# Mutations of a minibinder against small ribosomal subunit protein uS8

The target was small ribosomal subunit protein uS8 from the PVC group.

Target sequence: MSLSDPIADLLTRIRNAKSARHRFVVFRPSKVKLAVIKVLQENGFVGECLVNEEKREARLFLKYANGREPVLKGLKRMSSPSARQYVGYLEIPIVYGGMGVAIVSTSKGIRDGKAARRDRLGGELLCVVW

Starting binder sequence: MINMKELKEELKKLFKKYRGNRQSNRLTYDAVKIAKKIANKVSVEEYEKALKEALGFISDDDEWNFKYFKKVFKKIKKEAQ

Predicted complex (target, then binder):
């Protein structure tokens, strides 16, 4: 069902909505999904994320330049349940010279690559975005 | 000064314009333009009242839109200070 790779499912939903120039993405919230989204928000890629706990439904609002061009250009799933990818803090990729971000699951929580590297934390390389 | 009836009618017109295409990112763009024009003239409470009346709460989307645009207006108003 949807338990095989919830992060990949979220990224696909975002990719499809962005391509269709939709206002928001509907998804079922989880701690991991919301943590990934928080990193995206902090780096300016997406807008507000609203959660309805009773319905177990969330809406992530996307950002567009001049109402037309998505701010988030692309997303790539790195680690997967069938082929986990772990990196040391020095191995965290620099995405497009720093214009994009890597998202890493560390012992201290989910971080962008810059924060993880600064804190000398490696972990599972979840995805990269630009 | 503040013309709350004009604000309510402008918001009603906006949501009516996008009734058949509520997913369009243009809805948010147009709503933000309205919010920016009035950010220094209207309190959060006044905006929320006009927004609530304009949405009418006929569909589930109206509740999501109320929460979203209320949050966006608060942010715009803070940035205008």
């Amino acid at each position: 069902m949807s338990l095989s790779d919830p992060i990949a499912d979220l990224l696909t939903r975002i990719r499809n909505a962005k391509s269709a120039r939709h206002r928001f993405v509907v998804f079922r919230p989880s701690k991991v999904k919301l943590a990934v989204i928080k990193v995206l928000q902090e780096n300016g890629f997406v807008g507000e994320c609203l959660v309805n706990e009773e319905k177990r439904e969330a809406r992530l609002f996307l950002k567009y330049a001049n109402g037309r061009e998505p701010v988030l250009k692309g997303l790539k799933r790195m680690s997967s349940p069938s082929a986990r990818q772990y990196v040391g803090y020095l191995e965290i990729p620099i995405v497009y010279g720093g214009m994009g971000v890597a998202i890493v699951s560390t012992s201290k929580g989910i971080r962008d690559g810059k924060a993880a590297r600064r804190d000398r934390l490696g972990g599972e390389l979840l995805c990269v975005v630009w | 000064m503040i013309n709350m009836k004009e604000l309510k009618e402008e918001l009603k017109k906006l949501f009516k314009k996008y009734r058949g295409n509520r997913q369009s990112n243009r809805l948010t763009y147009d709503a933000v333009k309205i919010a920016k024009k009035i950010a220094n003239k209207v309190s959060v409470e006044e905006y929320e009242k006009a927004l609530k009346e304009a949405l009418g709460f006929i569909s589930d989307d109206d509740e999501w839109n109320f929460k979203y645009f209320k949050k966006v207006f608060k942010k715009i108003k803070k940035e205008a200070q």

Every structure and binding outcome here is a prediction drawn from a modelled interface, not a measurement.

(1) The mutation D60A was made in the starting binder, which served as the template. Asp60, in helix 4, had formed a salt bridge with target Lys55. The binder bearing D60A was predicted to engage the target far less tightly than the template did. No reliable bound arrangement emerged, suggesting that the charge pair had helped to position the helix.

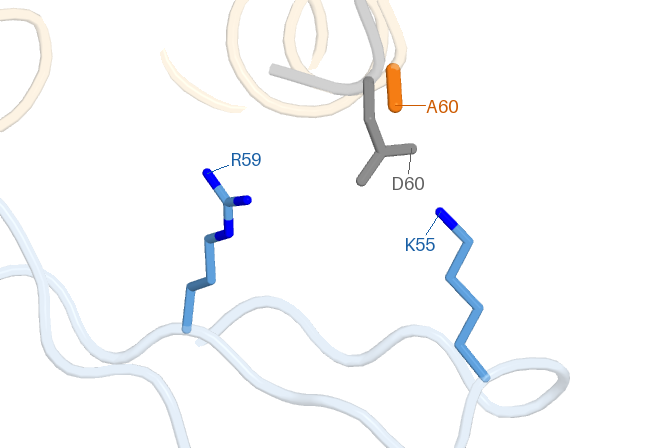
D60A beside target Lys55 and Arg59, with the old side chain in gray, the new one in orange and target residues in blue. Throughout, dashed lines are the polar contacts of just the one model drawn; the text counts only contacts that most of the models share.

(2) Y68V and K71R were combined in helix 4. Tyr68 had rested against target Glu48 and Phe61, while Lys71 had paired with target Glu48 and touched Leu50. Predicted engagement by this mutant waned sharply, and its placement was uncertain. Valine probably could not cover the surface that the aromatic ring had, although the charge-preserving K71R may also have contributed.

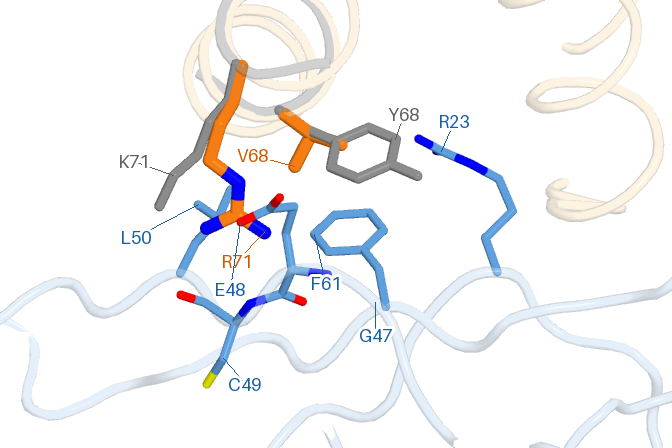
Y68V and K71R laid onto the template's pose, with target Arg23, Gly47, Glu48, Cys49, Leu50 and Phe61.

(3) Q23Y and N25D altered a loop and the adjoining helix 2. Binder Gln23 had touched target His22 and Phe24 and shared a backbone hydrogen bond with target Arg23. Binder Asn25 had touched target Tyr64 and hydrogen-bonded to the backbones of Arg21 and Gly67. Relative to the template, the pair made a poorer predicted binder. Tyr23 preserved the glutamine's contacts, whereas Asp25 stayed against Tyr64 but exchanged its hydrogen bonds for a salt bridge with target Arg68. Binder Arg26 also met Arg68, and binder Tyr29 left Gly67. The new charge pair may not have repaid these losses.

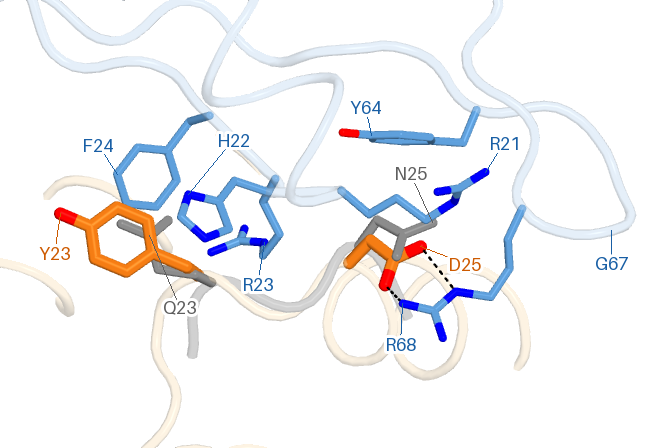
Q23Y and N25D with target Arg21, His22, Arg23, Phe24, Tyr64, Gly67 and Arg68.

(4) Q23L and N25D replaced the same residues, which had contacted target Arg21 to Phe24, Tyr64 and Gly67. Against the template, they were predicted to leave a far poorer binder. The binder shifted, bringing Leu23 to target Arg21, Tyr64 and Arg68 and leaving Asp25 without a lasting partner. Binder Asn21 gained hydrogen bonds to target Arg23, while binder Arg22 and Asn65 lost theirs. With Asp25 present, leucine apparently held the loop in register less well than tyrosine had.

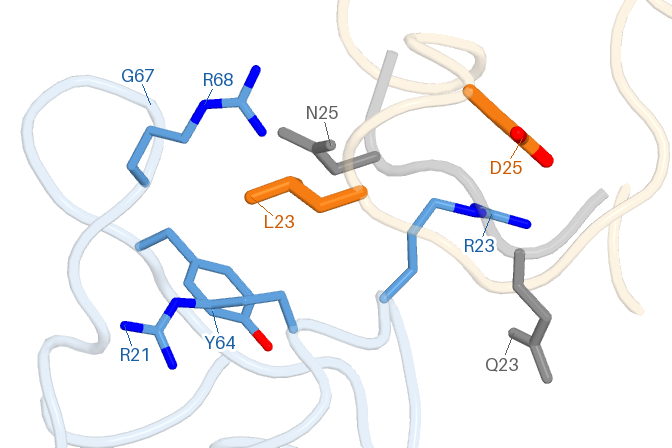
Q23L and N25D, with the template laid onto the new pose, beside target Arg21, Arg23, Tyr64, Gly67 and Arg68.

(5) L27F enlarged a helix 2 residue that had lain against target Arg23. The mutation weakened predicted affinity. Phe27 kept that contact, binder Thr28 also packed there, and binder Arg26 gained a hydrogen bond to the backbone of target Gly67. These contacts did not explain the decline.

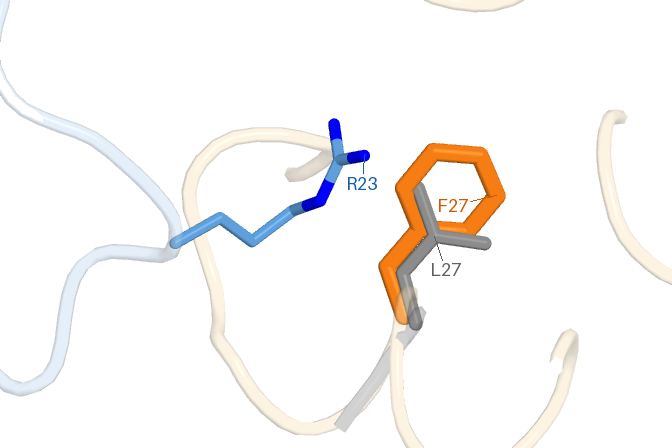
L27F beside target Arg23.

(6) L27Q was paired with W64H. Leu27 had touched target Arg23, and Trp64, in helix 4, had spread across target Leu50, Asn52, Glu57, Ala58 and Arg59. The binder bearing both was predicted to engage far less tightly than the template did, and it could not be placed with confidence. Histidine's smaller, more polar ring plausibly covered these strand residues poorly, but its effect was not separated from that of L27Q.

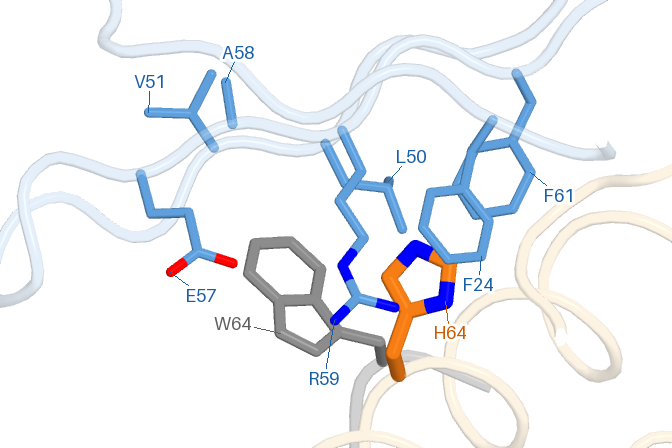
W64H laid onto the template's pose, with target Phe24, Leu50, Val51, Glu57, Ala58, Arg59 and Phe61.

(7) S24Y replaced a loop serine that had only grazed target Arg21 and Arg23. Modelled engagement by the mutant waned. Tyr24 brushed the same residues just as lightly, so the ring added no packing, and the contacts offered no reason for the loss.

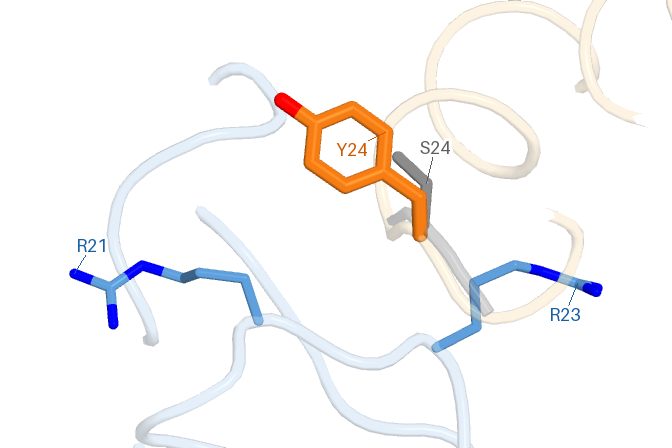
S24Y beside target Arg21 and Arg23.

(8) W64E alone replaced the tryptophan lying over target Leu50, Asn52 and Glu57 to Arg59. Relative to the template, it made a far poorer predicted binder. No dependable complex was obtained. Although glutamate could in principle pair with Arg59, it lacks the broad nonpolar face of an indole, which this patch seemed to need.

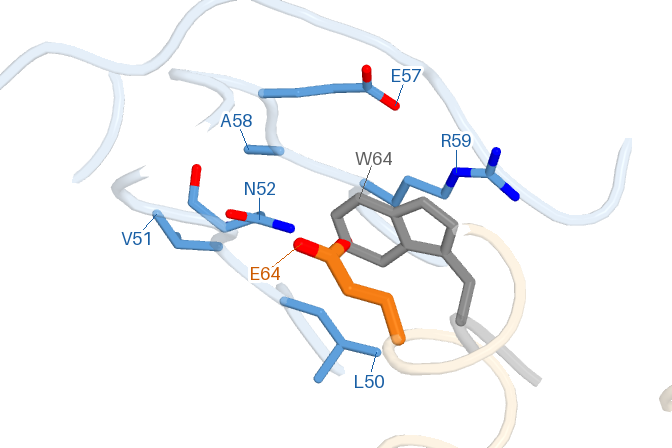
W64E laid onto the template's pose, with target Leu50, Val51, Asn52, Glu57, Ala58 and Arg59.

(9) D61Q neutralized a helix 4 aspartate that had formed a salt bridge with target Arg59. Against the template, it was predicted to leave a much poorer binder. The binding mode became uncertain, probably because a longer, neutral amide could not stand in for the carboxylate.

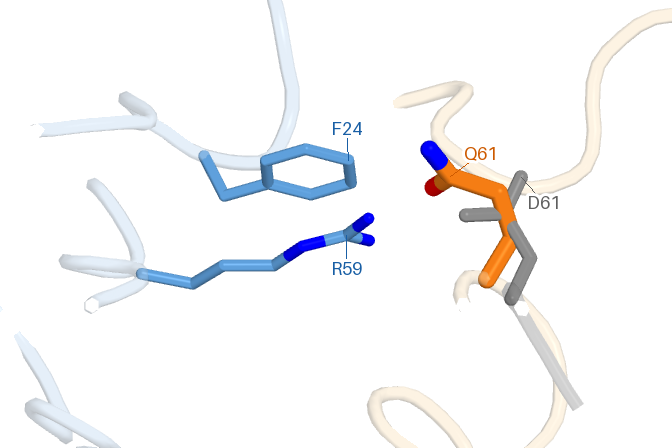
D61Q laid onto the template's pose, with target Phe24 and Arg59.

(10) R22P changed a loop residue that had made a backbone hydrogen bond with target Arg23. The mutation improved predicted affinity, and the mutant became the template. Pro22 scarcely reached Arg23 in this model, so new contacts did not account for the gain. Proline may have stiffened the loop, or removing a positive charge may have eased its approach to an arginine-rich surface.

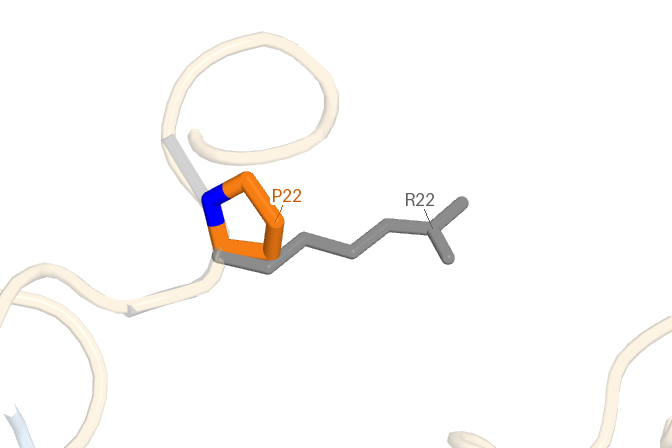
R22P, with no target residue near enough to be drawn.

(11) S24N and N65E were introduced together. Ser24 had lain at the fringe of target Arg21 and Arg23, and Asn65, in helix 4, had hydrogen-bonded to Arg23. The binder bearing both was predicted to engage more tightly than the template did, and both were carried forward. Glu65 formed a salt bridge with Arg23, which Asn24 only skimmed. Binder Gln23 gained hydrogen bonds to the backbones of target Arg23 and Phe24, while binder Asn25 lost its backbone-to-backbone bond with Arg21. The salt bridge was a plausible cause, though neither mutation was tested alone.

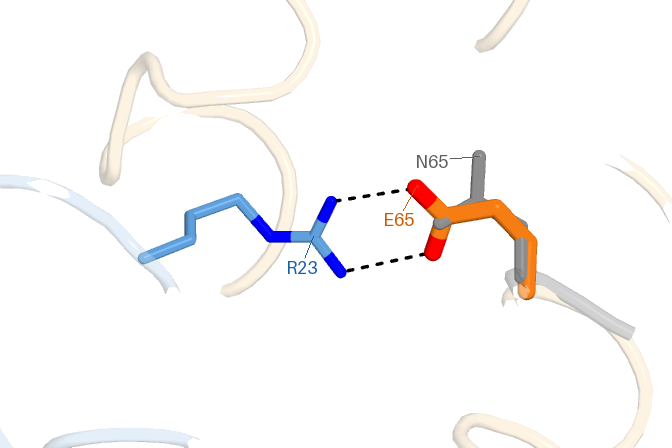
N65E beside target Arg23.

(12) N25P replaced the helix 2 asparagine, which in this template touched target Tyr64 and hydrogen-bonded to the backbone of Arg21. Predicted engagement intensified, and the mutant became the template. Pro25 nestled against target Tyr64 and Gly67, and binder Arg26 also reached Gly67. Proline is well suited to the start of a helix, and it probably supplied both rigidity and a compact nonpolar surface.

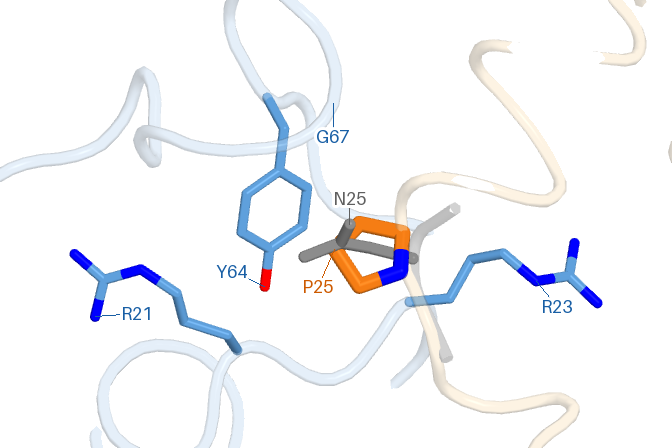
N25P with target Arg21, Arg23, Tyr64 and Gly67.

(13) L27T shortened the side chain resting on target Arg23. Relative to the template, it made a poorer predicted binder. Thr27 still touched Arg23, and helix 4 gained contacts with target Val51, Leu50 and Arg23, but binder Pro25 parted from target Gly67. Threonine, which favors helices less than leucine does, may have disturbed the seating of helix 2.

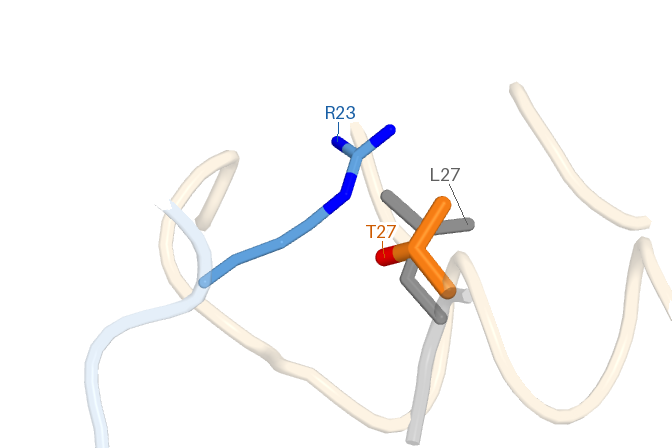
L27T beside target Arg23.

(14) Q23I was combined with K71E. Binder Gln23 had touched target His22 and Phe24 and hydrogen-bonded to the backbones of Arg23 and Phe24, while binder Lys71 had paired with target Glu48 and touched Leu50. Against the template, the mutations were predicted to leave a poorer binder. Ile23 retained the packing and the backbone-to-backbone bond but lost the side-chain hydrogen bonds. Glu71 left Leu50 and set a negative charge beside Glu48. Either change could have been responsible.

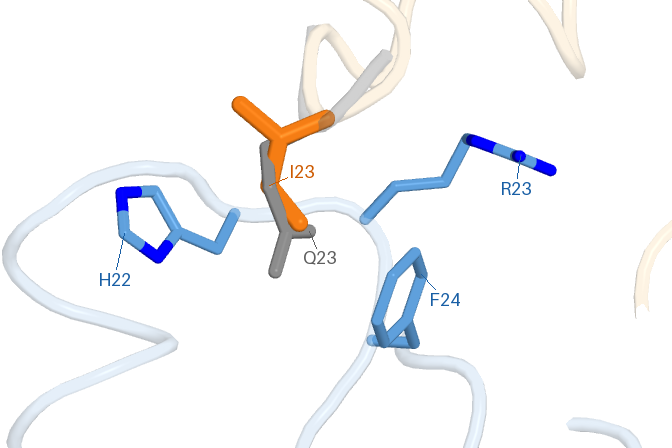
Q23I with target His22, Arg23 and Phe24.

(15) N3D accompanied a repeat of L27F. Asn3, in a loop, had made no persistent contact with the target, and Leu27 had leaned on target Arg23. The pair left predicted affinity about as it was, and the template was retained. Asp3 likewise found no partner, and Phe27 stayed on Arg23. The earlier cost of phenylalanine may have depended on the template or been offset here by N3D.

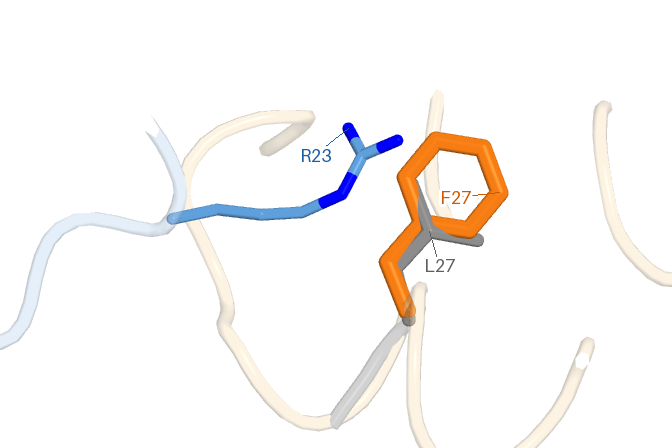
L27F next to target Arg23.

(16) E65I replaced the helix 4 glutamate that had paired with target Arg23. The binder bearing E65I was predicted to engage far less tightly than the template did. It had no well-defined position on the target, presumably because isoleucine offered the arginine neither asparagine's hydrogen bond nor glutamate's charge.

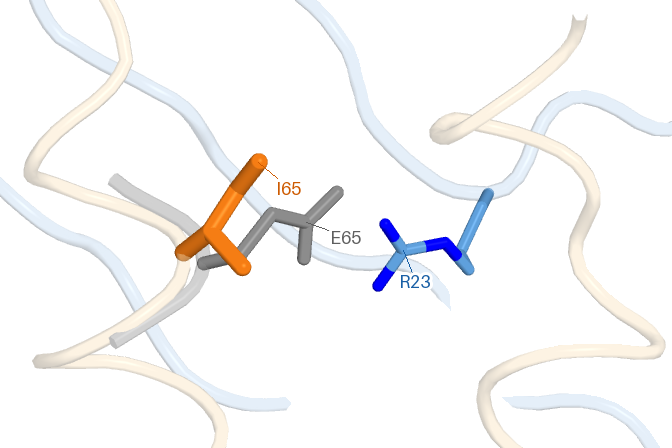
E65I laid onto the template's pose, with target Arg23.

The best design overall carried R22P, S24N, N25P and N65E. It had a confidently modelled interface and was predicted to bind far better than the starting binder.

Final binder sequence: MINMKELKEELKKLFKKYRGNPQNPRLTYDAVKIAKKIANKVSVEEYEKALKEALGFISDDDEWEFKYFKKVFKKIKKEAQ

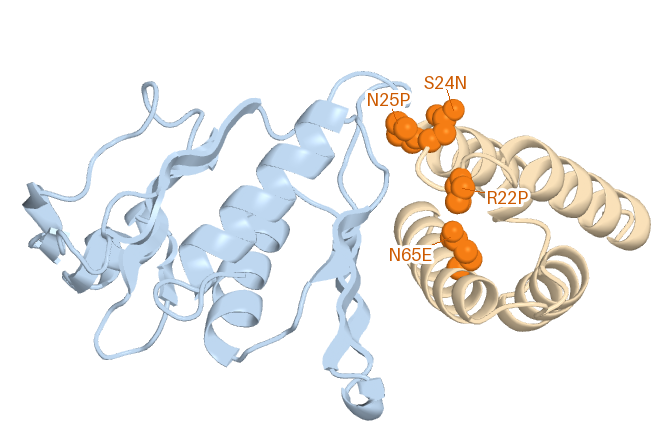
The final complex, with the target in pale blue, the binder in pale orange and side chains that differ from the start as orange spheres.

The predictions favored a helix 4 that combined aromatic packing with complementary charges. Binder Asp60, Asp61 and Glu65 paired with target Lys55, Arg59 and Arg23, respectively, while binder Lys71 and Lys75 paired with target Glu48. Binder Trp64 covered the strands around target Leu50, and binder Tyr68 met target Glu48 and Phe61, although positions 68 and 71 were varied only in double mutants and position 75 not at all.

In the binder's loop and helix 2, the predictions favored prolines at 22 and 25, a glutamine at 23 able to hydrogen-bond to the target backbone, and leucine at 27, which no replacement bettered. They argued against removing the acids at 60, 61 or 65, shrinking the tryptophan, or placing tyrosine at 24 or threonine at 27. Less directly, they also disfavored aspartate at 25 and an acid opposite target Glu48.